Designing a minibinder against a Flavobacterium inclusion body protein

The target is an inclusion body protein from Flavobacterium.

Target sequence: MADVIVTLHVDTSKISEKNVDSCSNFGQEPGISNEDFSTLAKVGDTIIWKGVSSSTPETDIVNITKVHHHSGNNVFKEDNMKGHGHPEKVSAAVKKDTNGNHETYTLFFTVYNGEKKRGGQYHIDPKLAINP

Starting binder: MEYELEVDIDLELDTAIVYFKFVEDKDKIPTNKDIIFLEDGSIVMYYNGDKLISFIYIQFDGVEEFIKNEGKIEEIIEKVLSLQ

Predicted starting complex, target first:
């Protein structure tokens, strides 16, 4: 049983609701979009989502506020996994495999420039694939 | 057609999220999506082929005004369905 870390890197100096994909990444190889980024894990693993500012790491905060399952075979205990801590991170235990499929989920996050919230609640729809 | 709604109010973040899915399509995986940007939020529509199977509405700030607007959710649903 392992912890699987998913780190969202956000250019907190430029992000807006309309440019999330160009201002963020999961550290994936060039040519892989955020929506095609797929987290690989096994049943019994714990996935941990956290966020960091790529542009302004000393002052800016990326909170992972929620992970939402909205389609396919839900591999978690519940449809909504809420963030906790400071900065907020989401931790979720994987209960089921995806039967060789890559399933889409929604990752919600907020951004602070220092103490000031920047924009609303941002979202990305990456994937996951879970082996037995 | 039968659907399910979930409303997630977050007072700390001052946001609201509305999740909508058709009951008959709840096990389907989306093949594409479309996004509508509104003045006060956004709508993400999820499709399997050409069929809308679910959508998410995200309210940007102003959750108190969202709560006070009793017709807002119905207005969003009507807007999404009219685009199909």
């Amino acid at each position: 049983m392992a912890d699987v870390i998913v780190t969202l890197h956000v250019d907190t100096s430029k992000i807006s609701e309309k440019n999330v994909d160009s201002c963020s990444n999961f550290g994936q190889e060039p040519g892989i979009s955020n929506e095609d980024f797929s987290t690989l894990a096994k049943v019994g693993d714990t996935i941990i989502w956290k966020g960091v500012s790529s542009s302004t790491p000393e002052t800016d905060i990326v909170n992972i506020t929620k992970v939402h399952h909205h389609s396919g075979n839900n591999v978690f205990k519940e449809d909504n996994m809420k963030g906790h801590g400071h900065p907020e991170k989401v931790s979720a235990a994987v209960k089921k495999d995806t039967n060789g499929n890559h399933e889409t989920y929604t990752l919600f996050f907020t951004v602070y420039n220092g103490e000031k919230k920047r924009g609303g609640q941002y979202h990305i729809d990456p994937k996951l694939a879970i082996n037995p | 057609m039968e659907y399910e709604l979930e409303v997630d109010i977050d007072l700390e973040l001052d946001t609201a999220i509305v999740y909508f899915k058709f009951v008959e399509d709840k096990d389907k995986i989306p093949t594409n999506k479309d996004i509508i940007f509104l003045e006060d939020g956004s709508i993400v529509m999820y499709y399997n082929g050409d069929k809308l199977i679910s959508f998410i509405y995200i309210q940007f700030d102003g959750v108190e005004e969202f709560i006070k607007n009793e017709g807002k959710i119905e207005e969003i649903i009507e807007k999404v369905l009219s685009l199909q």

All structures and changes in binding described here are computed predictions, unconfirmed by measurement.

1. What does K33L+F37H do to the starting binder? The calculation strongly disfavors it, so the start remains the current lead. On binder strand 3, Lys33 forms salt bridges with target Glu35 and Asp125, whereas leucine meets those acids without balancing their charge. His37 also gives up most of Phe37's contact with target Glu17 and Lys18. Either loss could matter.

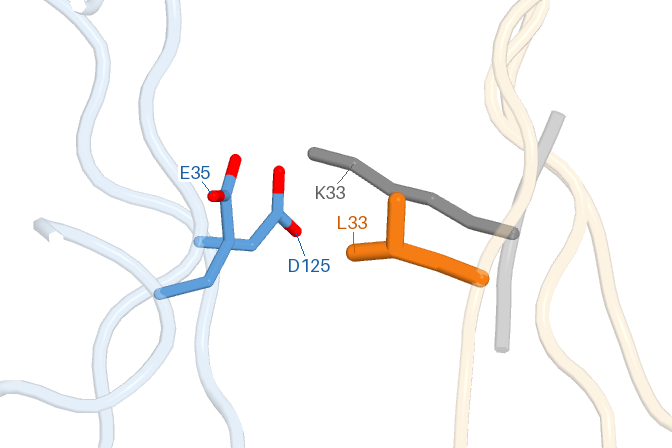
K33L beside target Glu35 and Asp125, with the old side chain gray, the new one orange and target residues blue. Dashes in these pictures mark polar contacts in a single prediction; the text goes by what most predictions agree on, which may be fewer bonds.

2. How does I17M+D27I fare? It is computed to be unfavorable and is dropped. On binder strand 2, Met17 keeps Ile17's contact with target Phe108 but trades target Lys66 for Gln121. Branched isoleucine may suit the strand better. Binder loop position 27 only grazes target Gly72 either way.

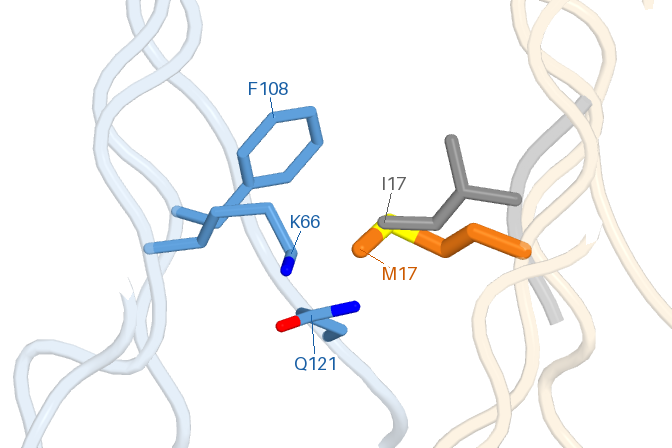
I17M with target Lys66, Phe108 and Gln121.

3. What about Y19F+Y46A? This design is strongly disfavored and set aside. Tyr46, on binder strand 4, lies against target His70 and hydrogen-bonds to target Thr106 and Asp125; alanine does none of this. On binder strand 2, Phe19 loses tyrosine's hydrogen bond to target Asn80. Binder Ile56 and Ile58 also leave target Phe108, suggesting a wider disturbance.

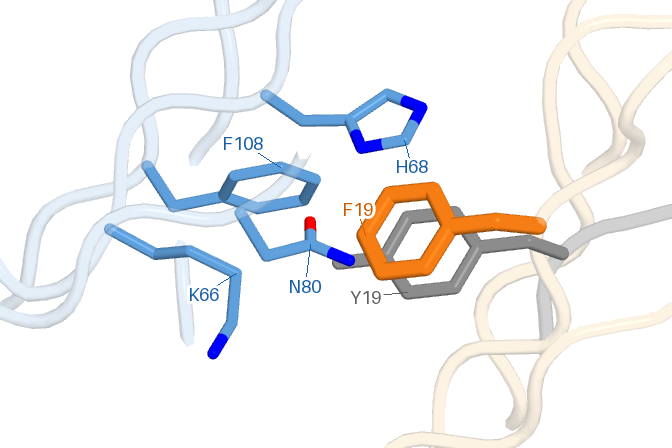
Y19F with target Lys66, His68, Asn80 and Phe108.

4. And if the pair is Y19F+K28E? The calculation favors it, and it becomes the current lead. Binder Phe19 rests against target Lys66 as well as His68 and Phe108. The backbone of binder loop residue 28 now hydrogen-bonds to target Ser71 instead of Gly72. Neither edit can claim the gain alone, but Y46A now looks the likelier cause of the previous setback.

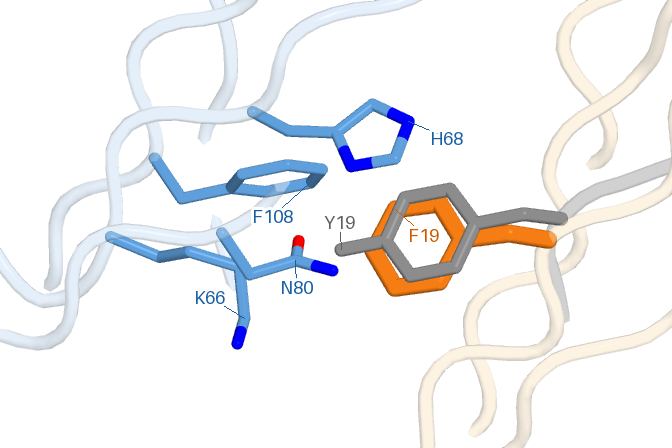
Y19F among target Lys66, His68, Asn80 and Phe108.

5. Where does T15E+F37Y take the binder? The change is computed to be unfavorable, and the current lead stands. On binder strand 2, Thr15 simply touches target Gln121, while Glu15 adds hydrogen bonding there and a salt bridge to target Lys117. However, binder Tyr37 loses target Glu17, and binder Phe60 loses target Gly120. The new polar contacts may not repay those losses.

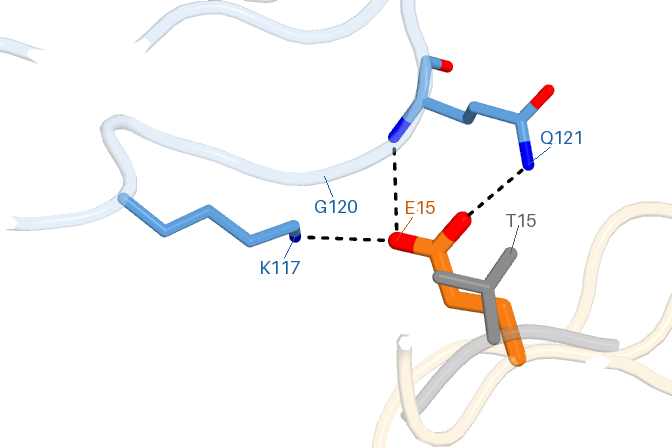
T15E with target Lys117, Gly120 and Gln121.

6. What follows from F19Y+I29M? The calculation disfavors it, so neither edit stays. In a binder loop, Met29 settles against target Ser71, Glu103 and Thr104, which isoleucine only brushes. Meanwhile, the side chains of binder Tyr19 and Asp8 stop nestling against target Lys66, which may outweigh the closer fit of the loop.

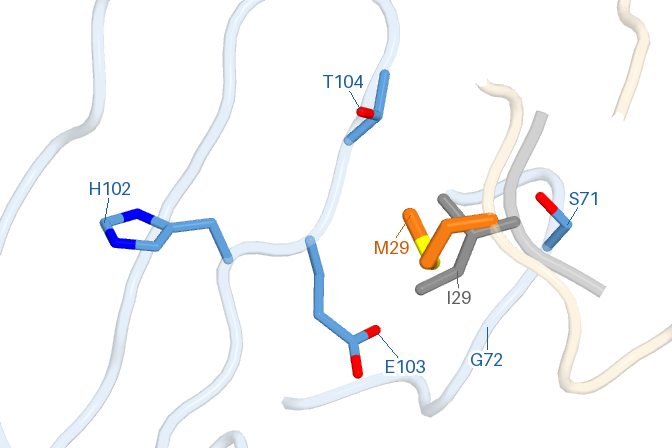
I29M with target Ser71, Gly72, His102, Glu103 and Thr104.

7. How does L13V+I17A compare? It is disfavored and discarded. In a binder loop, Val13 replaces leucine's glancing contacts with a firmer one to target Thr65 and a backbone hydrogen bond to target Lys117. But binder Ala17 loses target Phe108, and binder Glu12 comes near target Glu88. Lost hydrophobic contact and charge repulsion are both plausible costs.

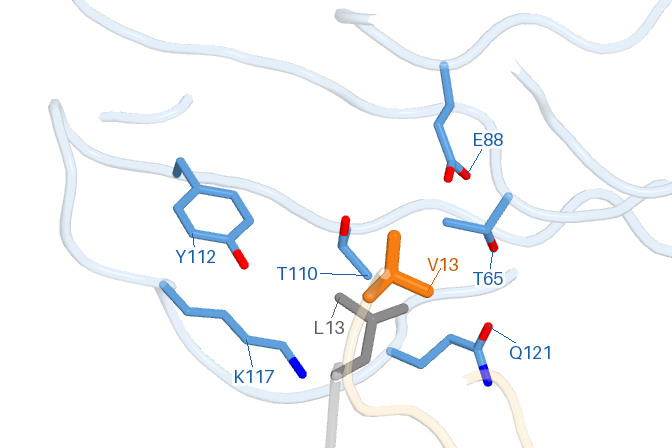
L13V with target Thr65, Glu88, Thr110, Tyr112, Lys117 and Gln121.

8. What would you expect of D8E+K33H? It is computed to be strongly unfavorable, leaving the current lead in place. On binder strand 1, Glu8 keeps the salt bridge to target Lys66 but loses the one to target Lys82. Binder His33 touches target Glu35 and Asp125 without lysine's salt bridges, probably because histidine is mostly uncharged at neutral pH.

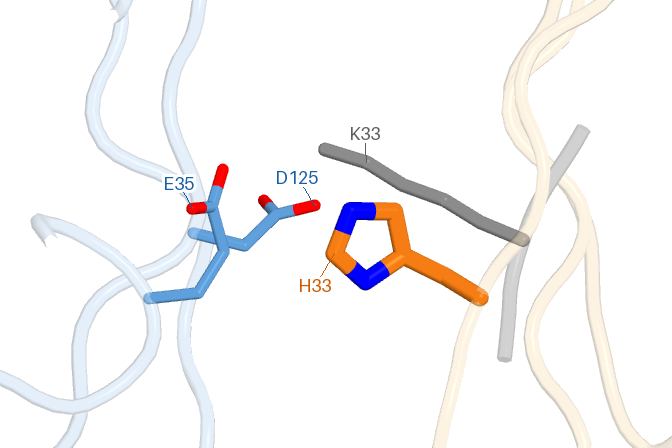
K33H with target Glu35 and Asp125.

9. Which way does L13E+F19Y go? The calculation is about neutral, and the current lead is kept. Binder Glu13 gains hydrogen bonds to target Thr110 and, through its backbone, Lys117, but sits near the like charge of target Glu88. Binder Tyr19 exchanges target Lys66 for Asn80. Gains and losses may cancel.

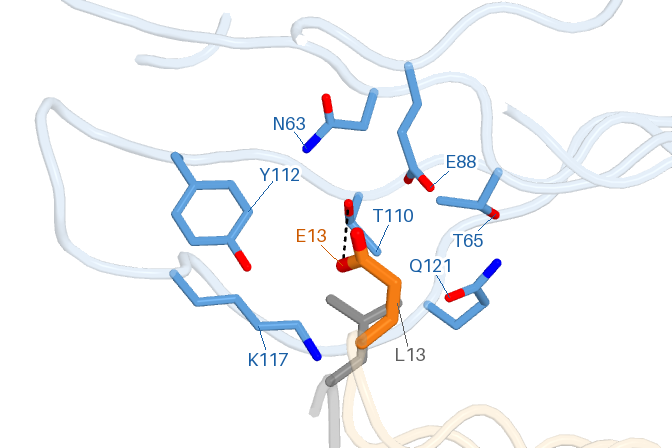
L13E with target Asn63, Thr65, Glu88, Thr110, Tyr112, Lys117 and Gln121.

10. What happens with E28K+S42E? This design is favored by the calculation and becomes the current lead. Restoring binder Lys28 preserves the backbone hydrogen bond to target Ser71. On binder strand 4, Glu42 hydrogen-bonds to target His123, which serine scarcely reaches. That bond may outweigh its closeness to the negative target Glu17, though the charge reversal at position 28 could also contribute.

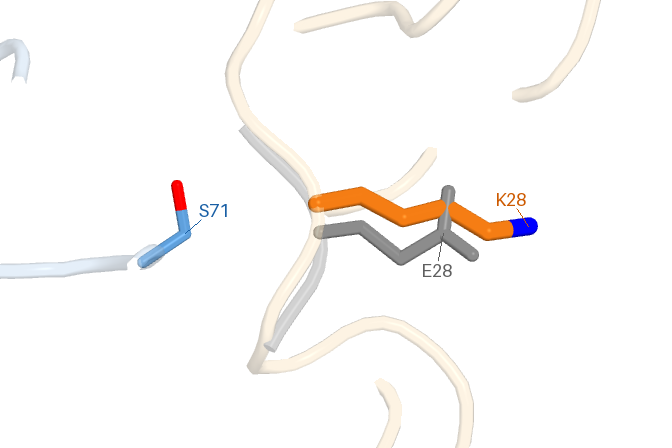
E28K beside target Ser71.

11. How is F37Y+N48K received? The calculation disfavors it, and it is not carried forward. Position 48, on binder strand 4, makes no lasting target contact as either residue. Binder Tyr37 again keeps target Lys18 and loses Glu17. Together with design 5, this suggests that the added hydroxyl fits poorly, although F37Y is not tested alone.

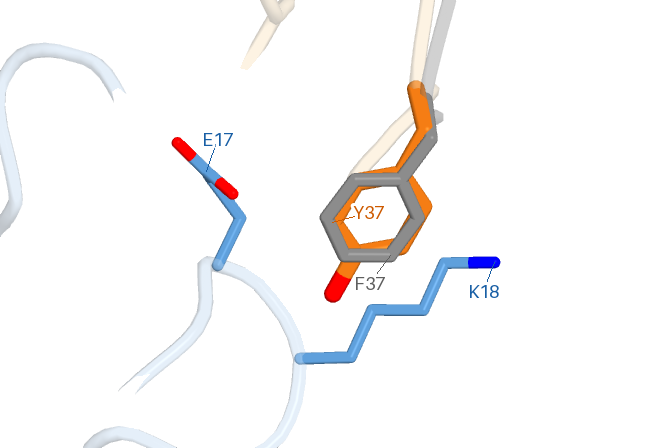
F37Y with target Glu17 and Lys18.

12. What comes of L13V+K26W? Predicted binding is essentially unchanged, so the current lead stays. Binder Val13 keeps leucine's contact with target Thr110 and adds target Lys117. Binder loop residue 26 hydrogen-bonds to target Gly72 backbone to backbone, before and after, which may explain why such a different side chain is tolerated.

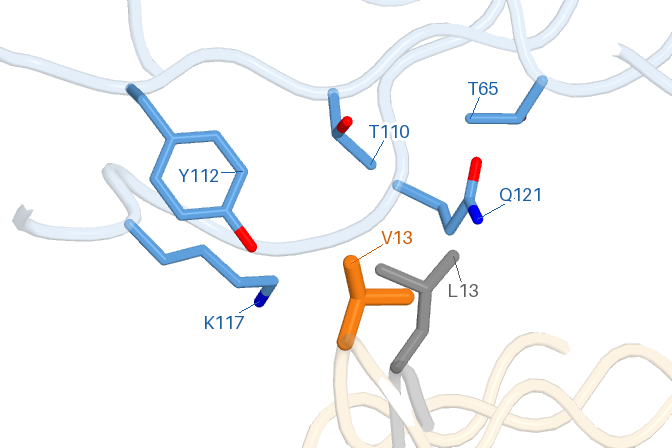
L13V with target Thr65, Thr110, Tyr112, Lys117 and Gln121.

13. And K21L+E42P? The pair is computed to be unfavorable and is dropped. Binder Pro42 loses glutamate's hydrogen bond to target His123 and its contact with target Glu17. Proline also lacks a backbone amide hydrogen and may unsettle the strand. On binder strand 2, Leu21, like lysine before it, only skims the target near His70.

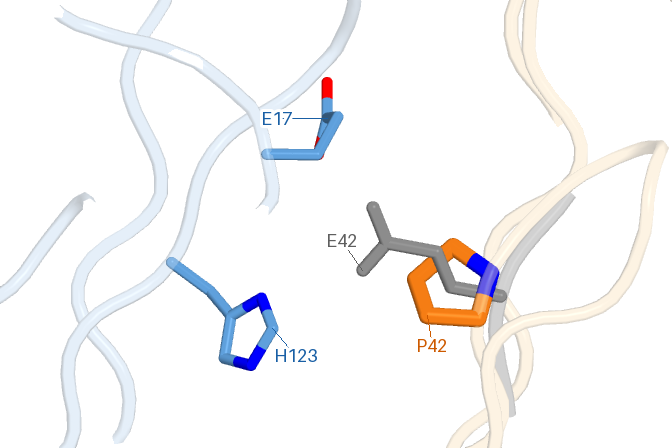
E42P with target Glu17 and His123.

14. What is the effect of K26L+I35W? It is strongly disfavored by the calculation, and the current lead holds. Binder Leu26 retains the backbone bond to target Gly72, and position 35 on binder strand 3 still hardly meets target His123. Binder Phe37 and Glu42 both leave target Glu17, perhaps displaced by the bulky tryptophan, but the contacts do not clearly explain so large a penalty.

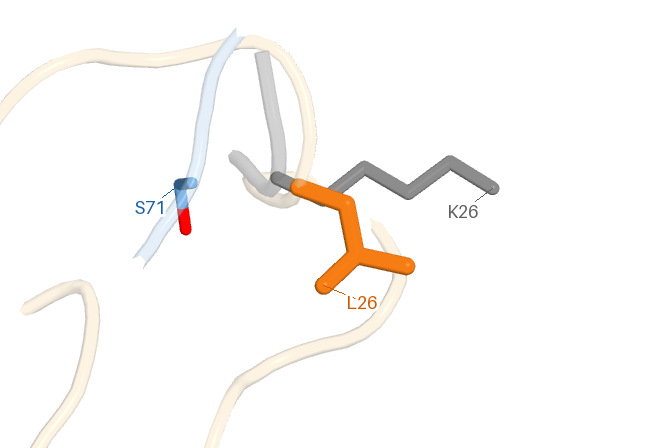
K26L near target Ser71.

15. How does F19W+I35A turn out? It is computed to be strongly unfavorable and is set aside. Binder Trp19 hydrogen-bonds to target His68 and reaches Asn80 but loses target Phe108. Binder Ala35 gives up a faint contact with target His123. The binder loop's backbone bonds to target Ser71 and Gly72 also vanish, so the pair may shift how the binder sits.

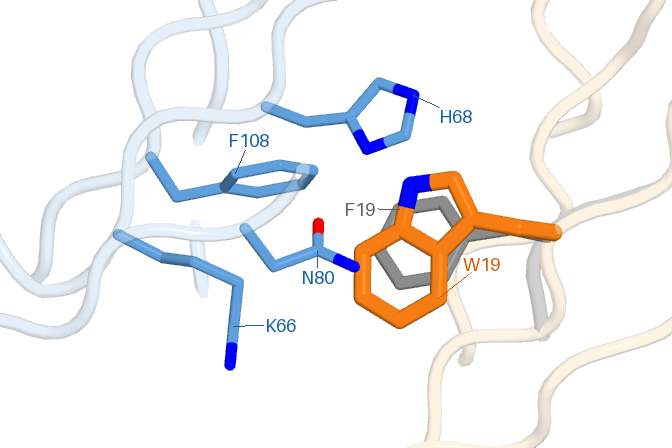
F19W with target Lys66, His68, Asn80 and Phe108.

16. What does the calculation make of D27F+K33E? It strongly disfavors the design, and neither edit is kept. Binder Phe27 gains contact with target Asn73, but binder Glu33 puts a negative charge beside target Glu35 and Asp125, where lysine forms salt bridges. Along with the leucine and histidine variants, this suggests that the acidic patch needs a positive partner.

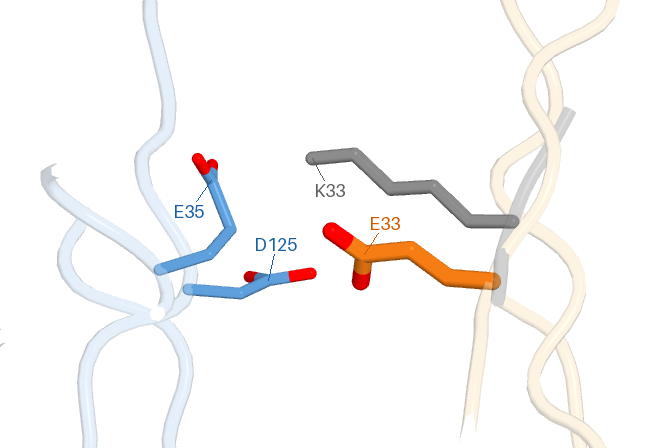
K33E with target Glu35 and Asp125.

17. Where does P30L+F60H land? It is computed to be favorable and becomes the current lead. Both edits lie in binder loops. Leu30 keeps proline's contact with target His70 and extends to target Thr104. His60 keeps phenylalanine's contacts with target Glu17 and Gly120, and adds a hydrogen bond to the backbone of target Gln121. Either addition could account for the gain.

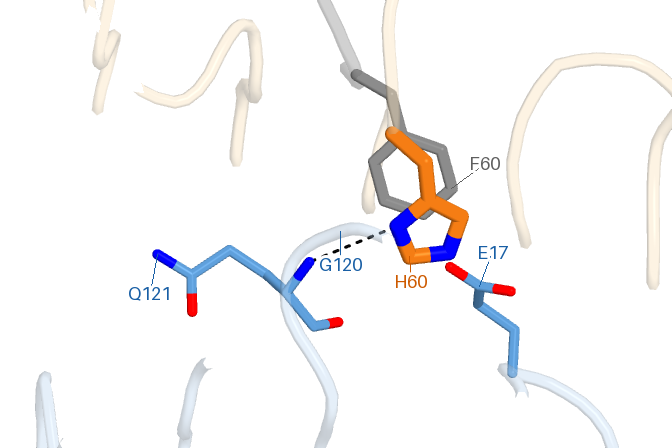
F60H with target Glu17, Gly120 and Gln121.

18. What about L13F+K28R? The calculation shows no clear preference, and the current lead is retained. Binder Phe13 adds target Tyr112 and Gly120 to leucine's contacts, while binder Arg28 keeps the same backbone bonds to target Ser71 and Gly72. Touching more of the target does not necessarily improve predicted binding.

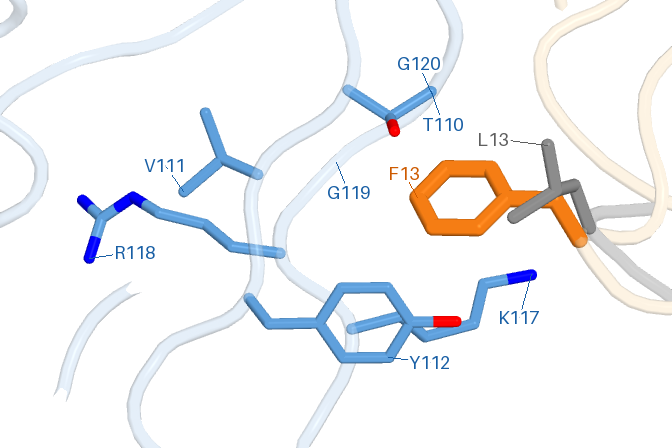
L13F with target Thr110, Val111, Tyr112, Lys117, Arg118, Gly119 and Gly120.

The best overall is design 17, which carries Y19F+P30L+S42E+F60H and is strongly favored over the start by the calculation.

Final binder: MEYELEVDIDLELDTAIVFFKFVEDKDKILTNKDIIFLEDGEIVMYYNGDKLISFIYIQHDGVEEFIKNEGKIEEIIEKVLSLQ

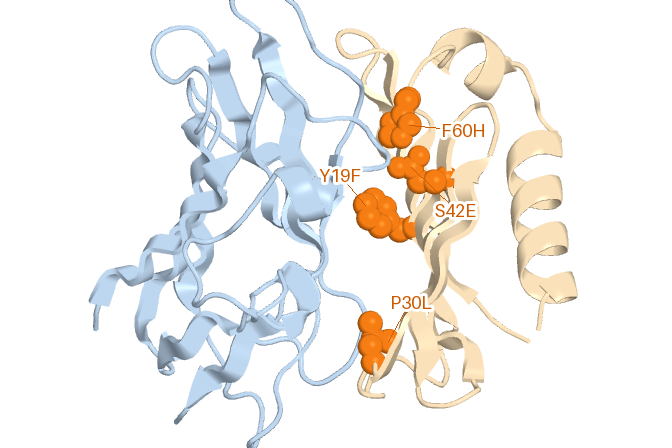
The final complex, with the target pale blue, the binder pale orange and side chains that differ from the start as orange spheres.

So what does this target want from a binder? Because the edits come in pairs, preferences at single positions are inferences. The predictions favor a positive lysine at binder position 33, facing target Glu35 and Asp125, and a tyrosine at 46 that hydrogen-bonds to target Thr106 and Asp125. They favor hydrophobic cover for target Phe108, supplied by binder Ile17, Phe19 and Ile56, with binder Asp8 pairing with target Lys66 and binder Phe37 lying against target Lys18.

Around this core, the favored design places hydrogen-bonding side chains at binder positions 42 and 60, toward target His123 and the Gln121 backbone, and leucine at 30 against target His70 and Thr104. Binder positions 13, 26 and 28, which bond through their backbones, appear more permissive.

In the binder, the predictions argue against neutralizing or reversing the charge at 33, shrinking 17 or 46 to alanine, and introducing tryptophan at 19 or 35, tyrosine at 37 or proline at 42.